An asparagine near the end of a helix, flanked by two phenylalanines, sits in the middle of this binding site on a bacterial MPN domain-containing protein. The binder is a nanobody, which reaches the site with its three loops, CDR1, CDR2 and CDR3.

The target sequence: MQTLFNQITEVKLSYIPAKPDTKNRPTMTSSRQSFETLFNFWDMSQIAYRESFKVMLLNRANRVIGIMNVSEGGQAGTVADPKMILQSALLSHAASIILCHNHPSGNTRPSEADIKLTKKIKEGAGFLDINLLDHIILTPEGNYFSFADDGMI

The starting nanobody: AVQLQASGGGFVQPGGSLRLSCAASGFDIDFYFMGWFRQAPGKEREFVSAIQGSQDYIYYADSVKGRFTISRDNSKNTVYLQMNSLRAEDTATYYCARMTFPLGEKRFTTSAVDVWGQGTQVTVSS

In silico complex, binder last:
Amino acid sequence: MQTLFNQITEVKLSYIPAKPDTKNRPTMTSSRQSFETLFNFWDMSQIAYRESFKVMLLNRANRVIGIMNVSEGGQAGTVADPKMILQSALLSHAASIILCHNHPSGNTRPSEADIKLTKKIKEGAGFLDINLLDHIILTPEGNYFSFADDGMI
Amino acid sequence: AVQLQASGGGFVQPGGSLRLSCAASGFDIDFYFMGWFRQAPGKEREFVSAIQGSQDYIYYADSVKGRFTISRDNSKNTVYLQMNSLRAEDTATYYCARMTFPLGEKRFTTSAVDVWGQGTQVTVSS
């Protein structure tokens, strides 16, 4: 009986796509299209109530692999962990990411925390050869702000 | 090519039921709001119901609330409309629709639709 050798943690990495063909998935070619796609994934019962943070995961053809829910916070802010965001990108085999969160208040202006987080994730993603393409702030009324359109990425 | 194929229409007596199906091809319904519209002879196309492709948001026109149920099966890329307690005024051509996101009051109007399916006829008569 080799019980001592059974105490070593084994970690396995695997990737099993839910749908093997992504050709029918939307291709992200503009901030408007990114906003519309992300808005269609938002929980409409919560969008005016609380902040949520999501990451859109893209392949090399800029097609959507998935949209991951990263965190949920209070009415005035949320905390998004950059480690979890980059883990999601690595484990999903993403080439690029788009960040998104909602402002329940309807204010599209990014906070200082939003700006600092975006810069941190861009730098971290860059070391991993993952492109941060945009950060979208969306509102319940269907307005949005794009970091890329505003020259902040 | 992006296409929507509606089916399941027919003749039914008042109080009866029908189930419409809308099979989507060329895109994944997960990423869109999907809806049903209808058009009676001589009338404008009107909203019936909408369902969010990835979340639980569902909306019904007041005229069908409580009688019609919209649903989806994303593994089959298909949207359904279960129509119960049918009335003569439900007689119309029913159209499946892929919807965009316009602002304000136009969210559930024909101006919110970017892809129309071919219609399927529903006729309710005694």

Numbering runs sequentially along each chain, without an antibody scheme. At the start, the nanobody's Phe31, Phe33 and Gln52 surround that asparagine, target Asn40, while Phe101 rests on target Phe35 and Phe39. Each variant mutates the best nanobody so far, called the current lead. All structures and outcomes here are computed, and none is measured.

## Tyr32Arg and Tyr57Phe

Do Tyr32Arg and Tyr57Phe strengthen or weaken the complex? They are predicted to weaken it greatly. Tyr32 in CDR1 only grazes target Pro26 and Asn40, while Tyr57 in CDR2 lies against target Met44. The variant has no reliable placement on the target, and the added charge cannot be separated from the lost hydroxyl as a cause.

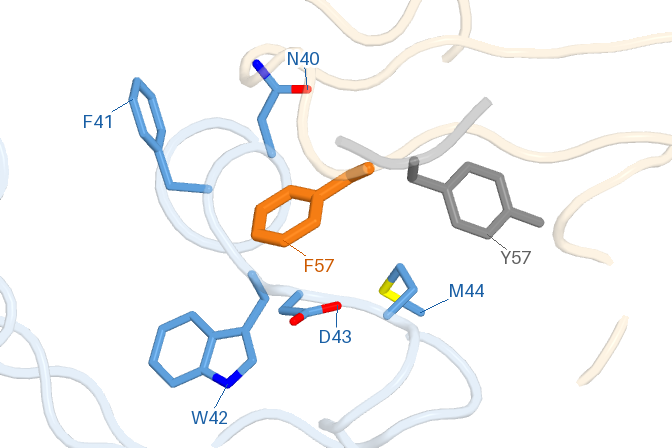
Tyr57Phe, with the old side chain in gray, the new one in orange and target residues Asn40 to Met44 in blue. Only one of the repeated predictions is pictured each time, with dashes for its possible hydrogen bonds; the discussion ignores those that don't recur across predictions.

## Ser54Gly

Should we expect Ser54Gly to boost binding? Yes, a boost is predicted. Ser54 in CDR2 leans on target Phe41, whereas glycine makes a backbone-to-backbone hydrogen bond with target Asn40. The backbones of nanobody Asp30 and Gly53 also gain bonds to that asparagine, suggesting that removing the side chain lets the loops settle closer. This becomes the current lead.

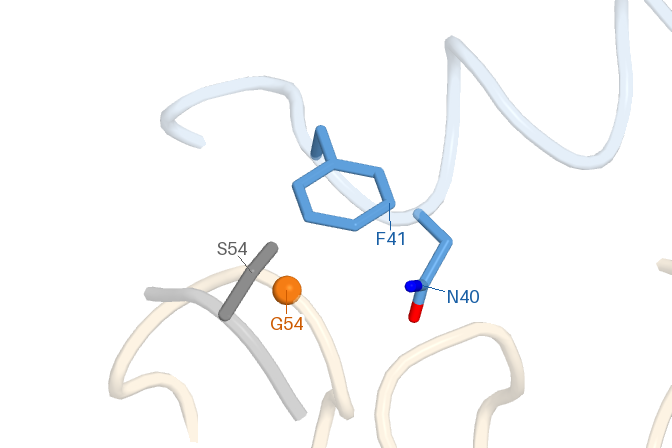
Ser54Gly beside target Asn40 and Phe41.

## Phe33Leu

How does Phe33Leu change binding? It sharply erodes predicted binding in this lead. The CDR1 ring lies against target Asn40, and with leucine no dependable complex emerges. With the loops as they stand, the smaller side chain may give too little support.

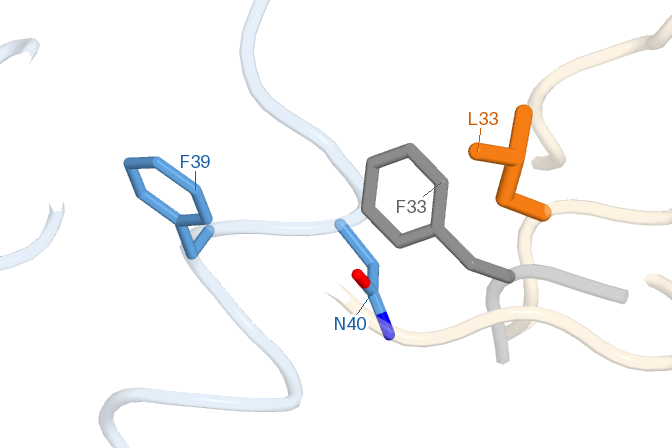
Phe33Leu near target Phe39 and Asn40.

## Gly53Tyr

Does Gly53Tyr make the complex stronger or weaker? Much weaker, by prediction. Gly53 in CDR2 bonds to target Asn40 through its backbone, and the tyrosine variant cannot be placed with confidence. So close an approach probably leaves little room for a side chain.

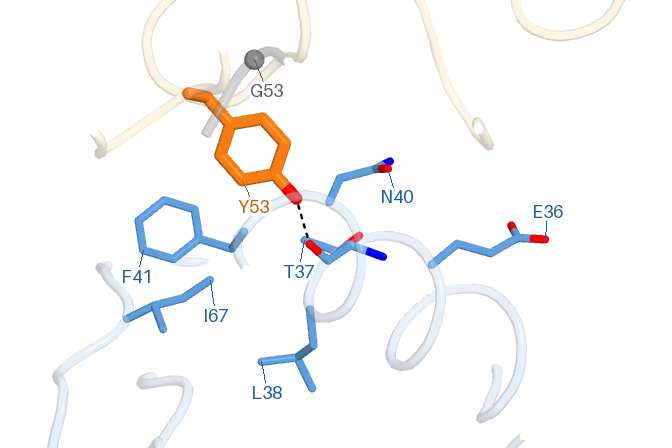
Gly53Tyr with target Glu36 to Phe41 and Ile67.

## Asp28Ser

Is Asp28Ser likely to improve binding? No, expect little change. Asp28 in CDR1 bonds backbone to backbone with target Asn24, and serine also bonds to that backbone, so the charge seems dispensable. Nanobody Thr100 and Leu103 pick up contacts with target Glu36 and Asn143, respectively, without clear benefit. The current lead keeps Asp28.

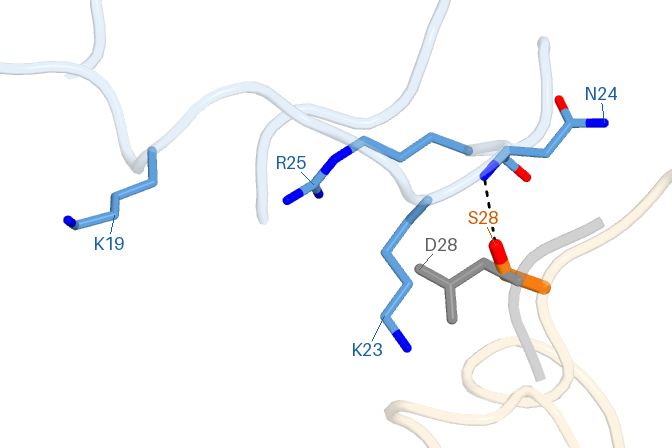
Asp28Ser among target Lys19, Lys23, Asn24 and Arg25.

## Gln52Ala and Tyr59Met

What do Gln52Ala and Tyr59Met do to binding? They severely erode it in the model. In CDR2, Gln52 hydrogen-bonds to the backbone of target Asn40 and Trp42, while Tyr59 only brushes target Met44. The variant finds no convincing fit. Alanine's inability to make those bonds is a plausible cause, though neither mutation is tested alone.

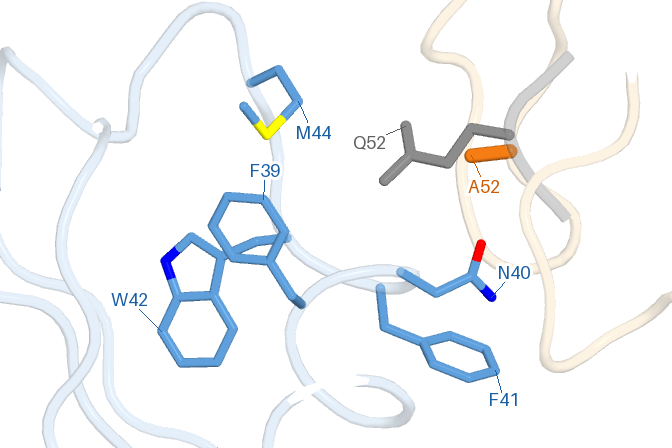
Gln52Ala facing target Phe39 to Trp42 and Met44.

## Gly53Thr and Gly54Trp

Do Gly53Thr and Gly54Trp tighten or loosen the complex? They are expected to loosen it drastically. Both glycines hold target Asn40 through backbone hydrogen bonds, and replacing them leaves the nanobody's position uncertain. A branched side chain next to a bulky indole may crowd this turn.

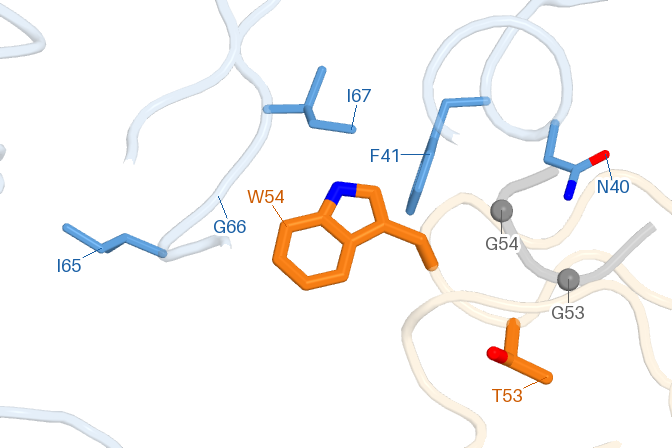
Gly53Thr and Gly54Trp near target Asn40, Phe41 and Ile65 to Ile67.

## Gln55Glu

Should Gln55Glu boost binding? No, expect a steep decline. Gln55 in CDR2 bonds to the backbone of target Phe41 and lies along target Phe41, Trp42 and Asp43. Glutamate yields no trustworthy complex despite its similar shape, perhaps because it brings a negative charge close to that aspartate.

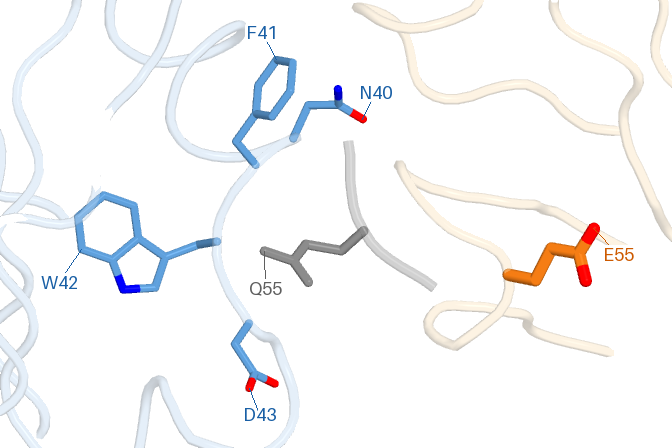
Gln55Glu overlaid on the earlier design's pose, beside target Asn40 to Asp43.

## Gln52Met and Tyr57Phe

How do Gln52Met and Tyr57Phe affect binding? Predicted binding falls sharply. In the current lead, Gln52 bonds to the target backbone and Tyr57 to target Asp43 and Ser45. Both mutations keep bulk but remove polar groups, which may be why no clear binding arrangement emerges. Either could be responsible.

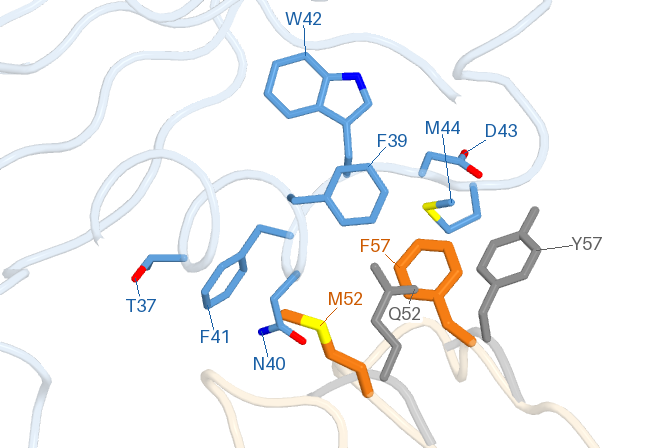
Gln52Met and Tyr57Phe overlaid on the earlier design's pose, with target Thr37 and Phe39 to Met44.

## Asp30Ile and Gln55Gly

Do Asp30Ile and Gln55Gly strengthen or weaken the complex? They strengthen the modelled complex. Ile30 in CDR1 keeps the backbone bond to target Asn40 and adds hydrophobic contact with target Phe41. Gly55 gives up the glutamine's contacts and only skims target Asn40. The new packing may outweigh that loss, or the freer loop may help. Both mutations enter the current lead.

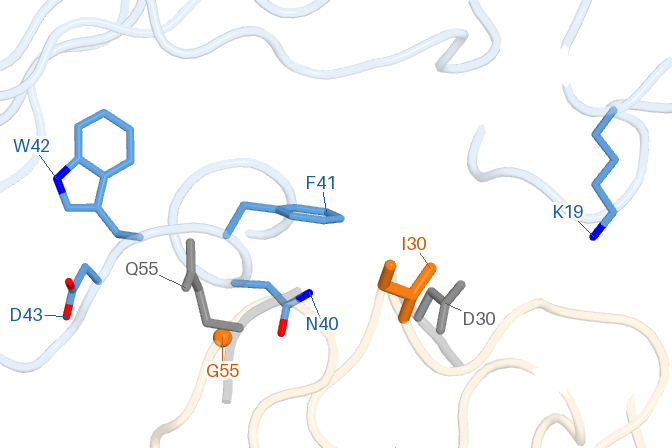
Asp30Ile and Gln55Gly with target Lys19 and Asn40 to Asp43.

## Gly54Asn

Can we expect a boost from Gly54Asn? No, a large decline is predicted. The backbone bond from position 54 to target Asn40 gives way to a faint touch, and nanobody Ile30 loses its contact with target Phe41. As with serine, a side chain here seems to hinder a close approach.

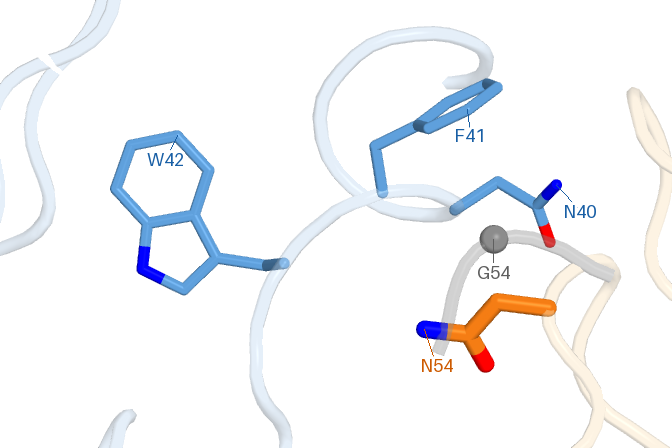
Gly54Asn beside target Asn40, Phe41 and Trp42.

## Glu105Gly and Ala112Asn

How do Glu105Gly and Ala112Asn, both in CDR3, change binding? They boost it in the model. Neither original residue has a steady target contact, nor does Asn112, but Gly105 bonds backbone to backbone with target Glu141. Nanobody Thr100 gains contact with target Glu36 as Phe101 leaves target Phe35. Removing an acid near the target's glutamate plausibly helps, though that mutation is not isolated. The pair joins the current lead.

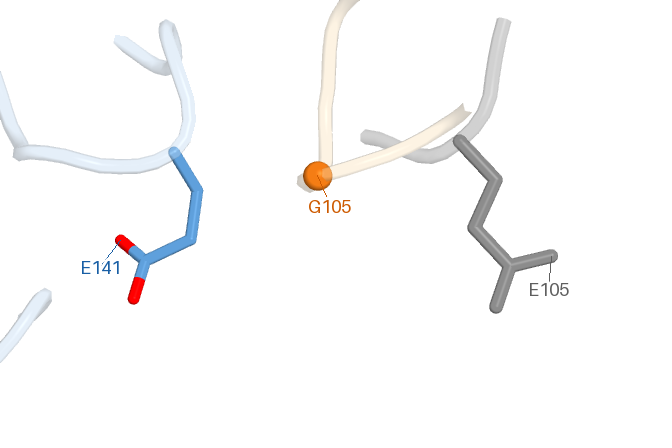
Glu105Gly near target Glu141, with the old binder overlaid on the new pose.

## Phe33Asp and Gln52Val

Is the complex stronger or weaker with Phe33Asp and Gln52Val? It is computed to be far weaker. Phe33 rests on target Phe39 and Asn40, and Gln52 bonds to the backbones of both and of target Trp42. Valine cannot supply those bonds, and aspartate puts charge where a ring was. Either may explain why the variant has no reliable placement.

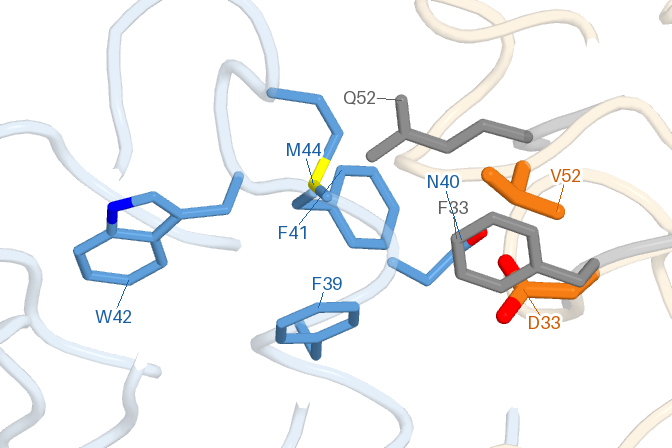
Phe33Asp and Gln52Val overlaid on the earlier design's pose, with target Phe39 to Trp42 and Met44.

## Phe27Met and Gly53Glu

Should Phe27Met and Gly53Glu improve binding? No, expect a major drop. Phe27 in CDR1 hardly reaches target Asn24, whereas Gly53 bonds to target Asn40. No credible complex results. Crowding at position 53 would fit the Gly53Tyr result, although the methionine may contribute.

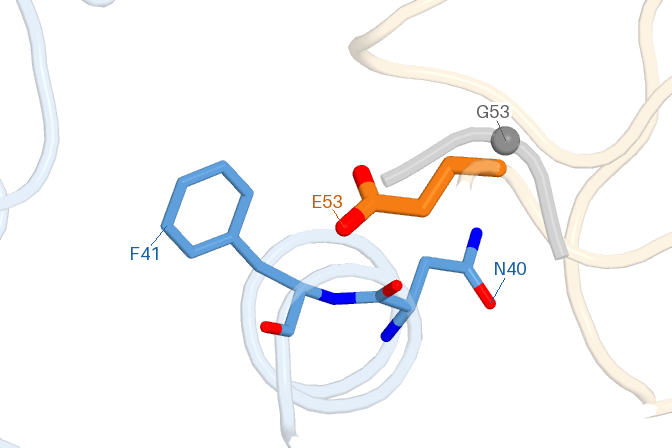
Gly53Glu next to target Asn40 and Phe41.

## Pro102Gly

What does Pro102Gly do to binding? It leaves predicted binding about as is. Pro102 in CDR3 grazes target Glu141, while glycine bonds to the backbone of target Gly142. Hydrogen bonds also appear to target Asn24, Arg32 and Glu36, but nanobody Ile30 and Thr100 lose packing, and Gly104 loses its bond to target Glu141. The changes appear to cancel, and the current lead keeps proline.

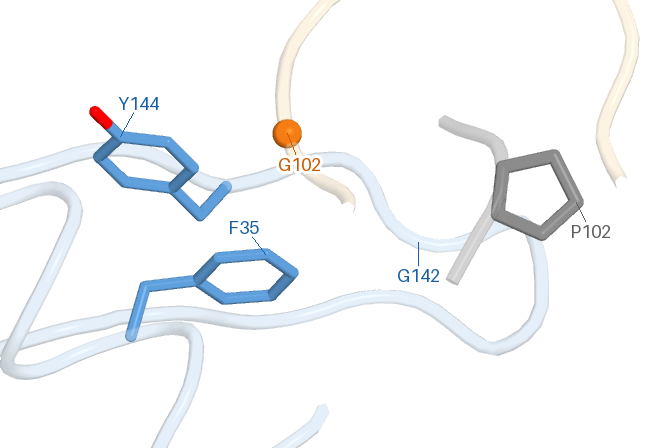
Pro102Gly with target Phe35, Gly142 and Tyr144, the old binder overlaid on the new pose.

## Phe33Leu on the current lead

Does Phe33Leu strengthen or weaken the present complex? It is predicted to strengthen it. Phenylalanine lies against target Phe39 and Asn40, while leucine just brushes the latter. In exchange, nanobody Gly55 gains a backbone bond with target Asn40, and Phe101 both bonds to and rests on target Glu36. The same mutation fared badly earlier, so the intervening mutations probably let the loops use the freed space. Leu33 is carried forward.

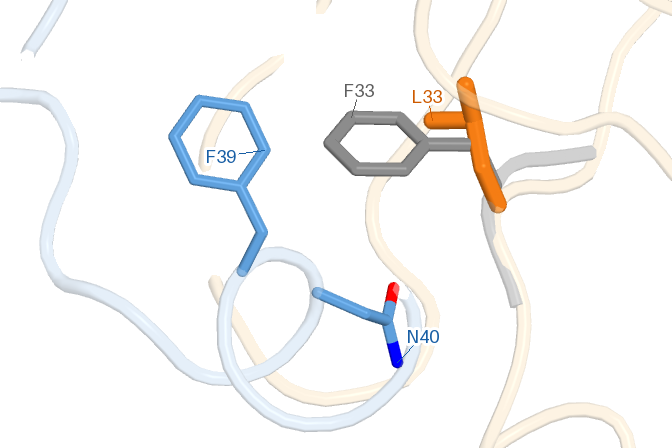
Phe33Leu beside target Phe39 and Asn40.

## Gly53Asn

Is a boost likely from Gly53Asn? No, expect a large decline. Asn53 retains backbone bonding to target Asn40 and adds packing there and on target Phe41, and nanobody Gln52 and Gly54 gain contacts too. Yet Phe31, Gln52 and Gly55 each lose a hydrogen bond to target Asn40. The added side chain seems to disturb a network worth more than its new contacts.

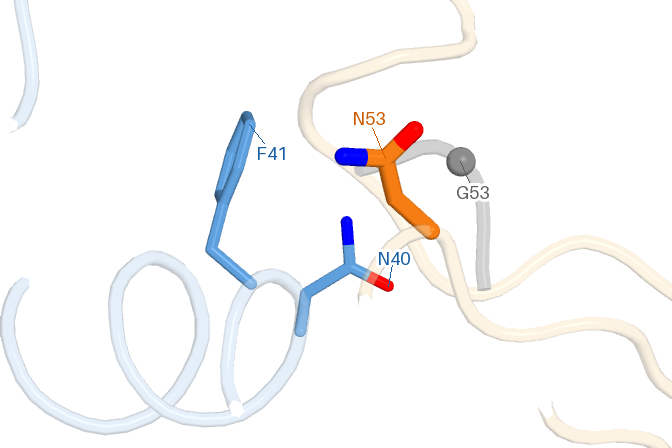
Gly53Asn against target Asn40 and Phe41.

## Phe31Glu and Leu103Thr

How do Phe31Glu and Leu103Thr alter binding? They are predicted to erode it badly. Phe31 nestles among target Arg25, Pro26, Phe41 and Val64, while Leu103 in CDR3 lies on target Arg32, Phe35 and Tyr144. The variant cannot be positioned with confidence. Charged or small polar side chains probably suit these patches poorly, though each mutation's share is unknown.

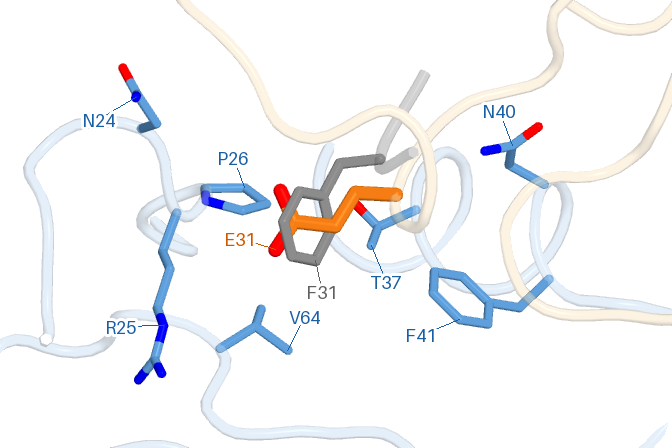
Phe31Glu among target residues including Arg25, Pro26, Phe41 and Val64.

## What this target wants

The best design carries Asp30Ile, Phe33Leu, Ser54Gly, Gln55Gly, Glu105Gly and Ala112Asn. Its interface is modelled with confidence, and it is predicted to bind far better than the start.

Its sequence: AVQLQASGGGFVQPGGSLRLSCAASGFDIIFYLMGWFRQAPGKEREFVSAIQGGGDYIYYADSVKGRFTISRDNSKNTVYLQMNSLRAEDTATYYCARMTFPLGGKRFTTSNVDVWGQGTQVTVSS

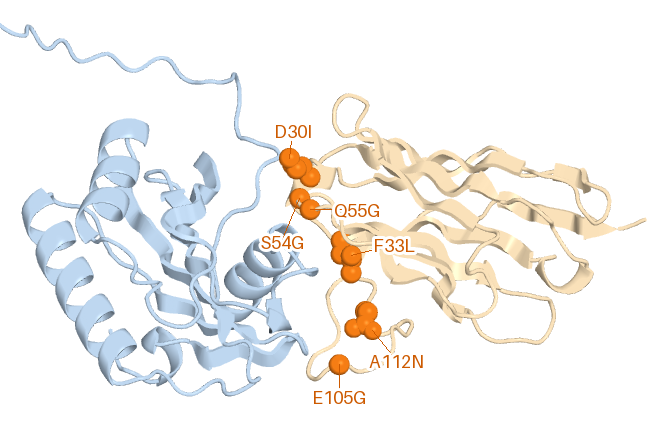
The final complex, with the target in pale blue, the nanobody in pale orange and side chains that differ from the start as orange spheres.

The predictions favor a binder that surrounds target Asn40 with backbone hydrogen bonds, here from positions 30, 31, 53 and 55. That goes with glycine at 53 and 54, and with a glutamine at 52 to bond to the target's backbone.

Around this polar center, they favor hydrophobic side chains: Ile30 and Phe31 on the patch around target Phe41, Tyr57 on target Met44, Phe101 on target Phe39, and Leu103 on target Phe35 and Tyr144. Glycines at 104 and 105 pair with the backbone of target Glu141. Several of these preferences rest on contacts or paired mutations alone.

The predictions argue against side chains at 53 or 54, glutamate at 55, and combinations that remove Gln52 or make positions 31 and 103 polar. Position 33 depends on its surroundings, with leucine favored only after other loop mutations are in place.